The starting design is a 126-residue nanobody (VHH) paired with a BppU N-terminal domain-containing protein. It has no well-defined seat on that target: the modelling cannot place it reliably enough to assign contacts. All structures and outcomes here are computed, and none has been measured in an experiment.

Target sequence: MANYEDIVIKQGTDVAIELELINADGSKKDLTNHSVSAMMKRRYQDSANDPMTQAFNSVVVTPPTDGIVTLSLTNTQTDALTTRGRYLYDVELSYTDSAGNSIISRVVEGQIEVSPSVTK

Starting nanobody: QVQLQESGGGLVMTGGSLRLSCAVSGRTDKIKYMAWFRQAPGKEREFVSGMRVSTGYTYSADSVKDRFTISRDKTKNTVYLQMNSLKPEDTAVYYCAASPSSRISIFTNDDVYDYWGQGTQVTVSS

The predicted pose of the binder on its target:
Amino acid sequence: MANYEDIVIKQGTDVAIELELINADGSKKDLTNHSVSAMMKRRYQDSANDPMTQAFNSVVVTPPTDGIVTLSLTNTQTDALTTRGRYLYDVELSYTDSAGNSIISRVVEGQIEVSPSVTK
Amino acid sequence: QVQLQESGGGLVMTGGSLRLSCAVSGRTDKIKYMAWFRQAPGKEREFVSGMRVSTGYTYSADSVKDRFTISRDKTKNTVYLQMNSLKPEDTAVYYCAASPSSRISIFTNDDVYDYWGQGTQVTVSS
Repeated sequence: MANYEDIVIKQGTDVAIELELINADGSKKDLTNHSVSAMMKRRYQDSANDPMTQAFNSVVVTPPTDGIVTLSLTNTQTDALTTRGRYLYDVELSYTDSAGNSIISRVVEGQIEVSPSVTK
Repeated sequence: QVQLQESGGGLVMTGGSLRLSCAVSGRTDKIKYMAWFRQAPGKEREFVSGMRVSTGYTYSADSVKDRFTISRDKTKNTVYLQMNSLKPEDTAVYYCAASPSSRISIFTNDDVYDYWGQGTQVTVSS
């Protein structure tokens, strides 16, 4: 089940976000052999090449049994987000099960408000 | 509940090195993140480098990532910032900060940090 979480980031700054992923029963999600991807877009249908679309640098933090993911954008990436307001984002995990099936799940989704930089 | 005290600031020449220390005391068992921020005169406070205490995972701002390293000595309950190849633009008051953060933490944002030190001045001369 994807959790809905709204985030505020500041344009032109480095951003690093930690997500603690928890199963419905309250236990930490085991991210062993998982990979993570996350993206933000102005609109649902925008392409990966849209100037306002950014892919997060995403990492499963060691040990993967702690259920921790870090998402980051450099100050250059956030500076490119010149359209003010809210963006859509989600975080997806993927792994290959014992039968060889690729399993993809959306674990977090929401909106990101990009706050403009203040000169003073 | 948590007290932070920075030390190790001072005057250093361009290209030099300096190590800042942040002594952590009080109720430290709930702290998830430690970070360094800095503020130059007339500028907003900005993130420098941070770590997740339990795993040692670190993240540093692009402008310093090849020059500054955050570390922790668990036995002394002290967080350090090793600053190498210092530049005049690194001149600022440096602050140590701590956060008990929850499920989503933007640990580069200063508003997620509940505890702050008084700051230590670093001045880099040309």

Residues are numbered sequentially along each chain, not by an antibody scheme. Each candidate makes one substitution in the current lead, initially the starting design, and is compared with that lead.

## Candidate 1: T108->A

With T108->A in CDR3, the nanobody is predicted to bind more weakly. Alanine lacks threonine's hydroxyl and β-branch, leaving less surface to offer a partner. Neither version is placed reliably, so the loss cannot be traced to a contact. T108 stays.

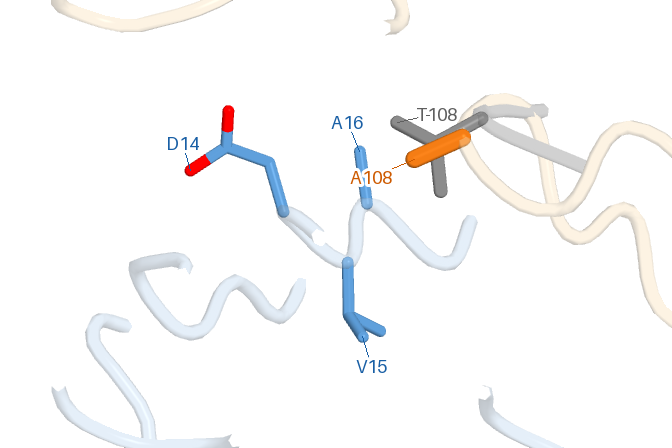
T108->A near target D14, V15 and A16, with the old side chain in gray, the new one in orange and target residues in blue. These views use one predicted model apiece and draw its polar contacts as dashes; some don't hold up in repeat predictions, and the text doesn't count them.

## Candidate 2: Y33->P

Y33->P, in CDR1, gives weaker predicted binding. Proline removes both the aromatic ring and the backbone NH, and it restricts the local conformation. Any of these could matter, but the position on the target is uncertain before and after. The lead keeps its tyrosine.

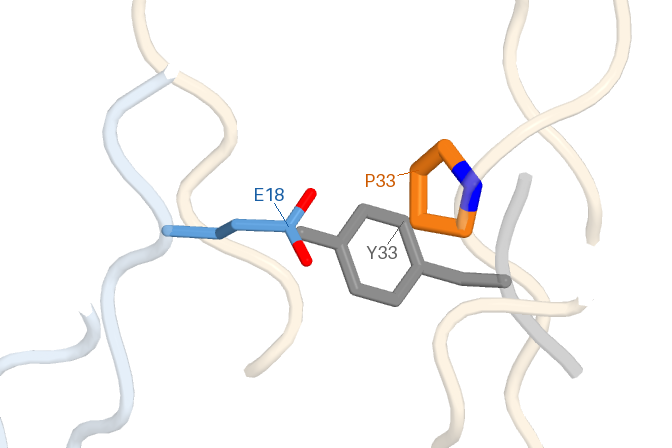
Y33->P, shown with target E18.

## Candidate 3: Y59->D

Substituting Y59->D in CDR2 produces a candidate predicted to bind more weakly. A broad aromatic side chain becomes a short, charged one that is costly to bury. That is a plausible liability, though there are no dependable contacts to confirm it. The substitution is dropped.

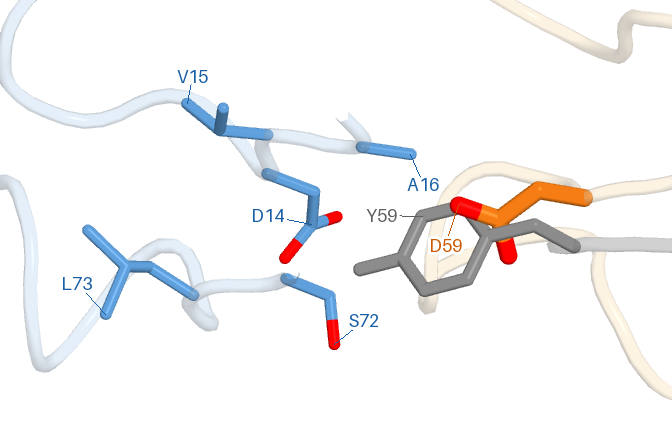
Y59->D, with target D14, V15, A16, S72 and L73.

## Candidate 4: Y59->M

Y59->M, at the same CDR2 site, is also predicted to bind more weakly, and its placement is still unresolved. Methionine is neutral and hydrophobic, so added charge cannot account for both results. I would infer that something particular to tyrosine, perhaps its flat ring, is useful. Y59 remains.

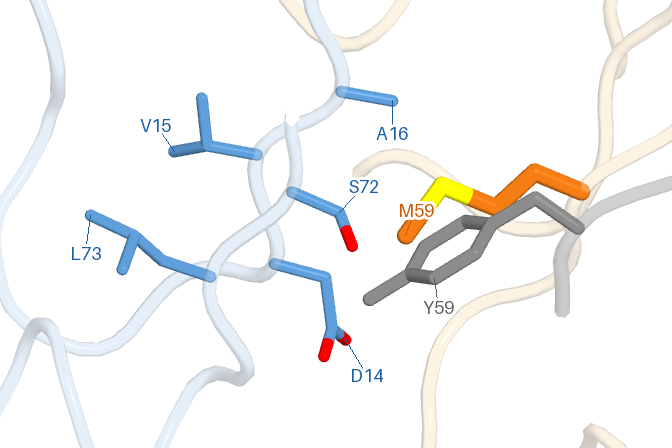
Y59->M, with target D14, V15, A16, S72 and L73.

## Candidate 5: F107->P

Predicted binding weakens with F107->P in CDR3. The loop gives up a large hydrophobic surface along with a backbone hydrogen-bond donor. With no trustworthy model of either complex, we cannot separate those effects. F107 is retained.

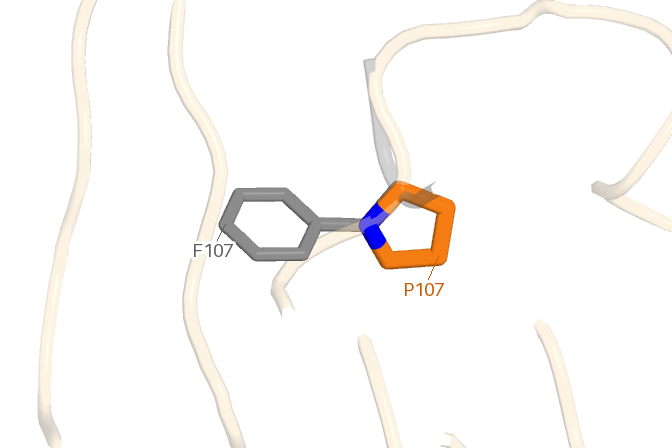
F107->P, with the old binder laid onto the new pose and no target residue close enough to be drawn.

## Candidate 6: I106->F

The CDR3 substitution I106->F yields a nanobody predicted to bind more weakly. Both residues are hydrophobic, but phenylalanine is larger, flatter and unbranched at the β-carbon. Shape may therefore matter, although neither version docks convincingly enough to show how. I106 stays.

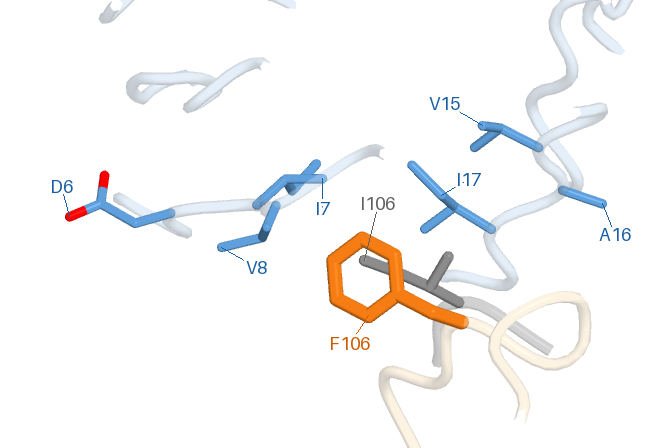
I106->F among target D6, I7, V8, V15, A16 and I17.

## Candidate 7: R52->H

R52->H in CDR2 is predicted to weaken binding. Histidine is shorter than arginine and mostly uncharged at neutral pH, so reach and positive charge go together. The placement remains too uncertain to name a lost partner, and the starting design is still the current lead.

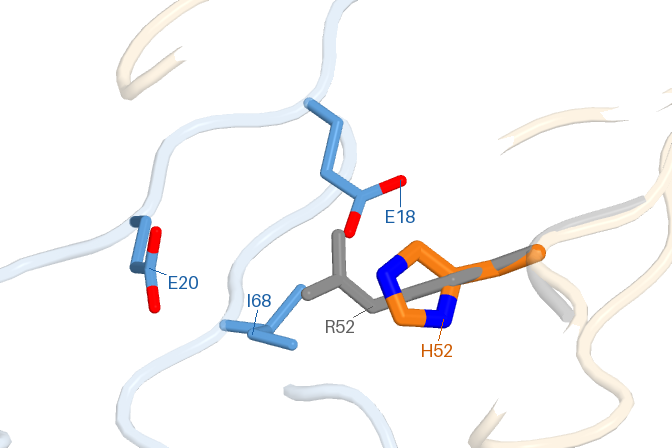
R52->H, with target E18, E20 and I68.

## Candidate 8: R103->G

With R103->G in CDR3, the nanobody is predicted to bind more tightly. It also now takes up a well-defined position. The backbone of G103 hydrogen-bonds to target E20, including a main-chain-to-main-chain bond, on the strand that runs from target V15 to E20.

One might expect arginine to suit a site beside a glutamate, but the new interaction needs only backbone. Glycine probably lets the loop approach the strand closely, through its small size or its conformational freedom. This candidate becomes the current lead.

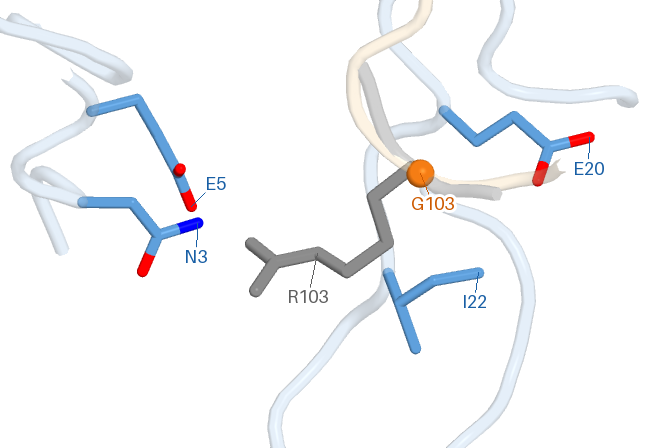
R103->G, with target N3, E5, E20 and I22.

## Candidate 9: I106->L

I106->L in CDR3 leaves the design predicted to bind more weakly than the new lead. The isoleucine rests against target I7 and I17, a hydrophobic patch formed by two strands. With leucine, the complex is no longer reliably defined.

These side chains are isomers, differing only in where they branch. Together with the phenylalanine result, this suggests that the site needs isoleucine's shape, or its preference for an extended backbone, as well as hydrophobicity. I106 is kept.

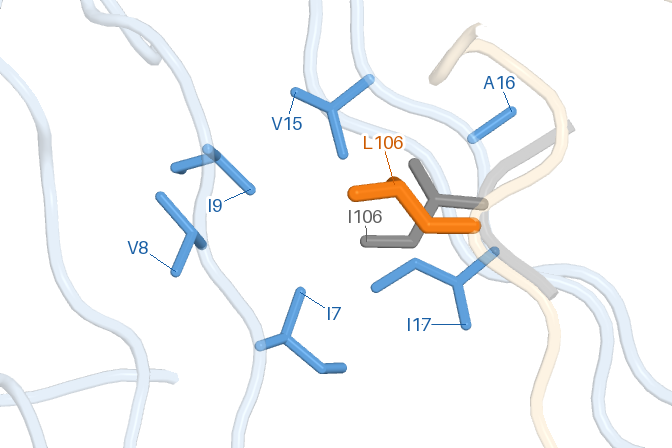
I106->L among target I7, V8, I9, V15, A16 and I17.

## Candidate 10: G103->F

Substituting G103->F in CDR3 lowers predicted affinity. Glycine's backbone bonding to target E20 gives way to an uncertain placement. Arginine and phenylalanine have very different chemistry, yet both fare worse than glycine, so the likely common problem is bulk or reduced backbone freedom. G103 stays.

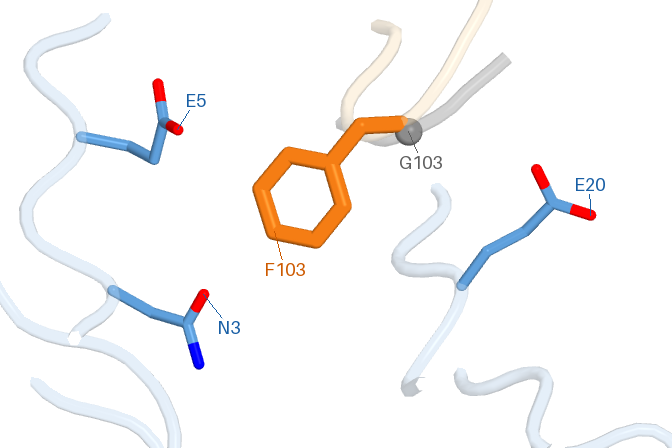
G103->F, with target N3, E5 and E20.

## Candidate 11: Y33->A

The Y33->A candidate, altered in CDR1, is predicted to bind much more weakly. In the lead, Y33 lies against target E18 and hydrogen-bonds to it. Alanine's methyl group can reproduce neither role, and the nanobody loses its defined position. Proline also lacks a polar side chain, so both results fit a need for one that reaches this glutamate. Alanine is not carried forward.

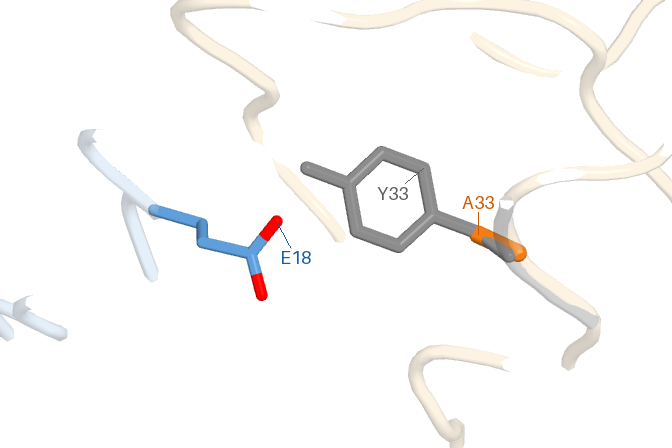
Y33->A, shown with target E18.

## Candidate 12: I104->T

For I104->T in CDR3, predicted binding is essentially unchanged. Isoleucine touches target L19 and the loop residue E5, whereas the smaller, more polar threonine keeps only L19. The contact with E5 seems to contribute little, or its loss is offset in a way the contacts do not reveal. The lead retains I104.

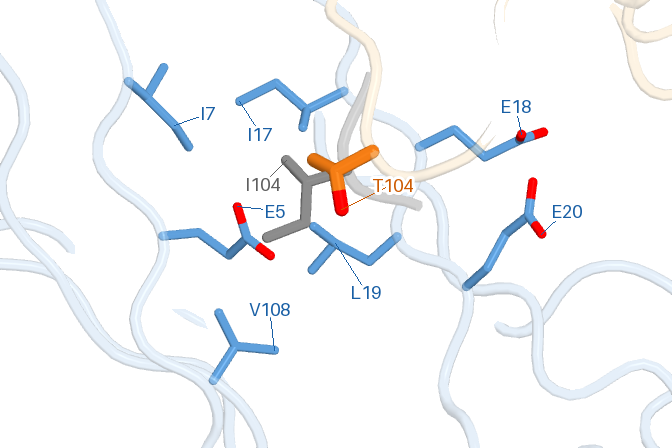
I104->T, with target E5, I7, I17, E18, L19, E20 and V108.

## Candidate 13: Y33->H

Y33->H in CDR1 gives a design predicted to bind more tightly. Histidine does what tyrosine did, lying against target E18 and hydrogen-bonding to it, so the contacts alone do not explain the gain. The smaller ring may offer better geometry, or carry some positive charge beside the carboxylate. Unlike alanine and proline, it preserves a flat side chain able to donate a hydrogen bond. H33 joins G103 in the current lead.

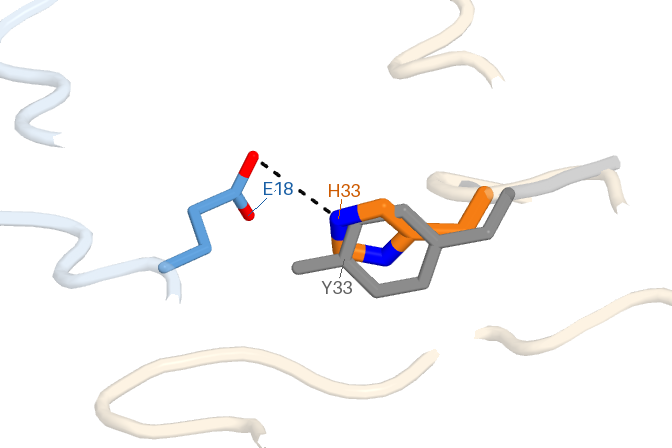
Y33->H, shown with target E18.

## Candidate 14: I104->L

Predicted binding tightens with I104->L in CDR3. In the current lead, I104 touches target E5, I17 and L19, and leucine meets the same residues. Moving the branch farther from the backbone may fit the surface of I17 and L19 more snugly. That is an inference, but since threonine and isoleucine are both β-branched and fare alike, shape is a reasonable explanation. L104 is carried forward.

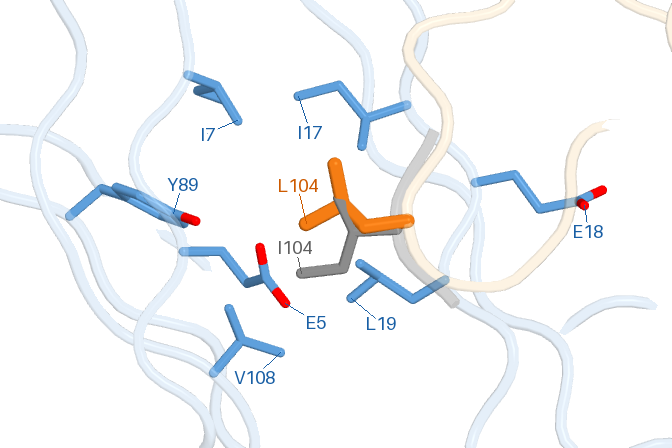
I104->L, with target E5, I7, I17, E18, L19, Y89 and V108.

## Candidate 15: R52->Q

With R52->Q in CDR2, the nanobody is predicted to bind far more weakly. R52 forms salt bridges with target E18 and E20 and lies against E18 and I68. The glutamine version cannot be placed with confidence.

E18 and E20 are two apart on a strand, so their side chains project from the same face and form an acidic patch. Glutamine can hydrogen-bond, but like histidine it lacks arginine's length and dependable charge, which probably explains both losses. R52 remains.

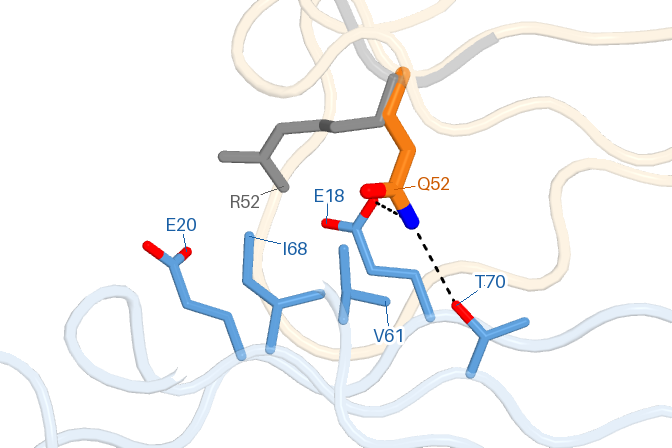
R52->Q, with target E18, E20, V61, I68 and T70.

## Candidate 16: S105->V

S105->V, in CDR3, is predicted to bind more tightly. Serine and valine make the same main-chain hydrogen bond with target E18, and no new contact accounts for the improvement. Valine favors β-strand conformations, so it may hold this stretch in the extended shape needed to pair with the target. It enters the current lead.

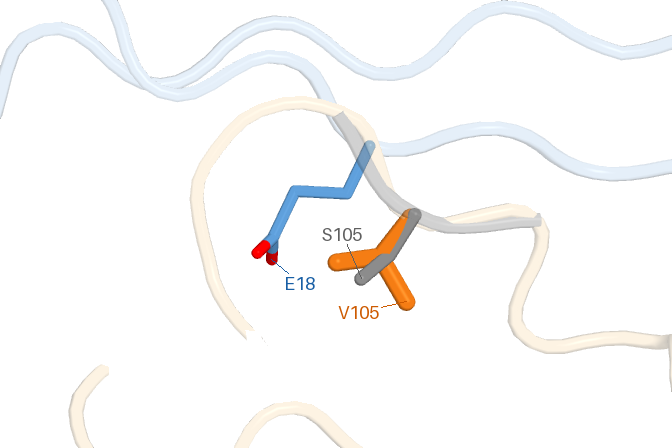
S105->V, shown with target E18.

## The resulting design

The best design overall carries Y33->H + R103->G + I104->L + S105->V. It is predicted to bind far more tightly than the starting nanobody, and its interface is modelled with confidence.

Final nanobody: QVQLQESGGGLVMTGGSLRLSCAVSGRTDKIKHMAWFRQAPGKEREFVSGMRVSTGYTYSADSVKDRFTISRDKTKNTVYLQMNSLKPEDTAVYYCAASPSSGLVIFTNDDVYDYWGQGTQVTVSS

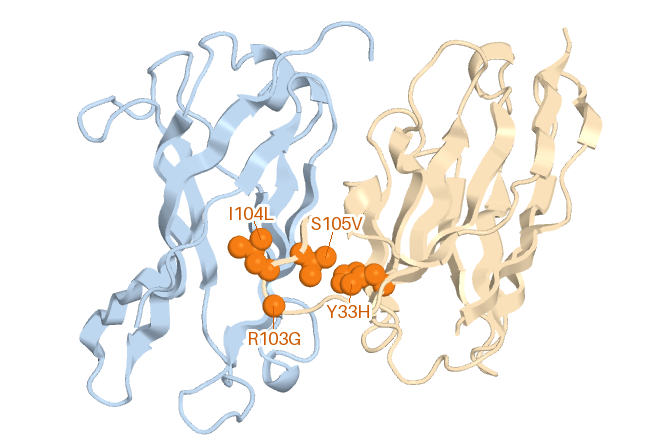
The whole final complex, with the target in pale blue, the binder in pale orange and side chains that differ from the start as orange spheres.

## What this target wants

The predictions favor a CDR3 that runs alongside the target's V15 to E20 strand, much like an added strand of a sheet. Binder G103, V105 and F107 make main-chain hydrogen bonds with target E20, E18 and A16, respectively. Glycine is preferred at binder position 103, where bulky residues are best avoided, and valine is preferred to serine at 105.

Around that backbone pairing, the favored side chains are mostly hydrophobic and particular in shape. Binder L104 meets target E5, I7, I17 and L19, while I106 covers I7 and I17. Leucine is better than isoleucine at 104, but the reverse holds at 106, where phenylalanine is also disfavored. Binder F107 lies against target A16, I17, E18 and T70. Binder T108 touches target V15 and A16 and hydrogen-bonds to the backbone of A16. Proline at 107 and alanine at 108 both lower predicted affinity, though they were tried only before the placement was defined.

The target's acidic patch calls for charge and hydrogen-bond donors. The predictions favor arginine at binder position 52, bridging E18 and E20, over histidine or glutamine. At 33 they favor a polar ring against E18, with histidine ahead of tyrosine, and disfavor alanine and proline.

At the margins, binder Y59 rests on target A16 and S72 and is preferred to aspartate or methionine, again judged before the placement was defined. Binder T55 touches target V61, binder Y57 touches V61 and T70, and framework D62 hydrogen-bonds through backbone with target D14, though these three positions were never varied. Above all, the predictions favor keeping the close backbone pairing and the arginine on the acidic patch, then refining the shapes of the side chains around them.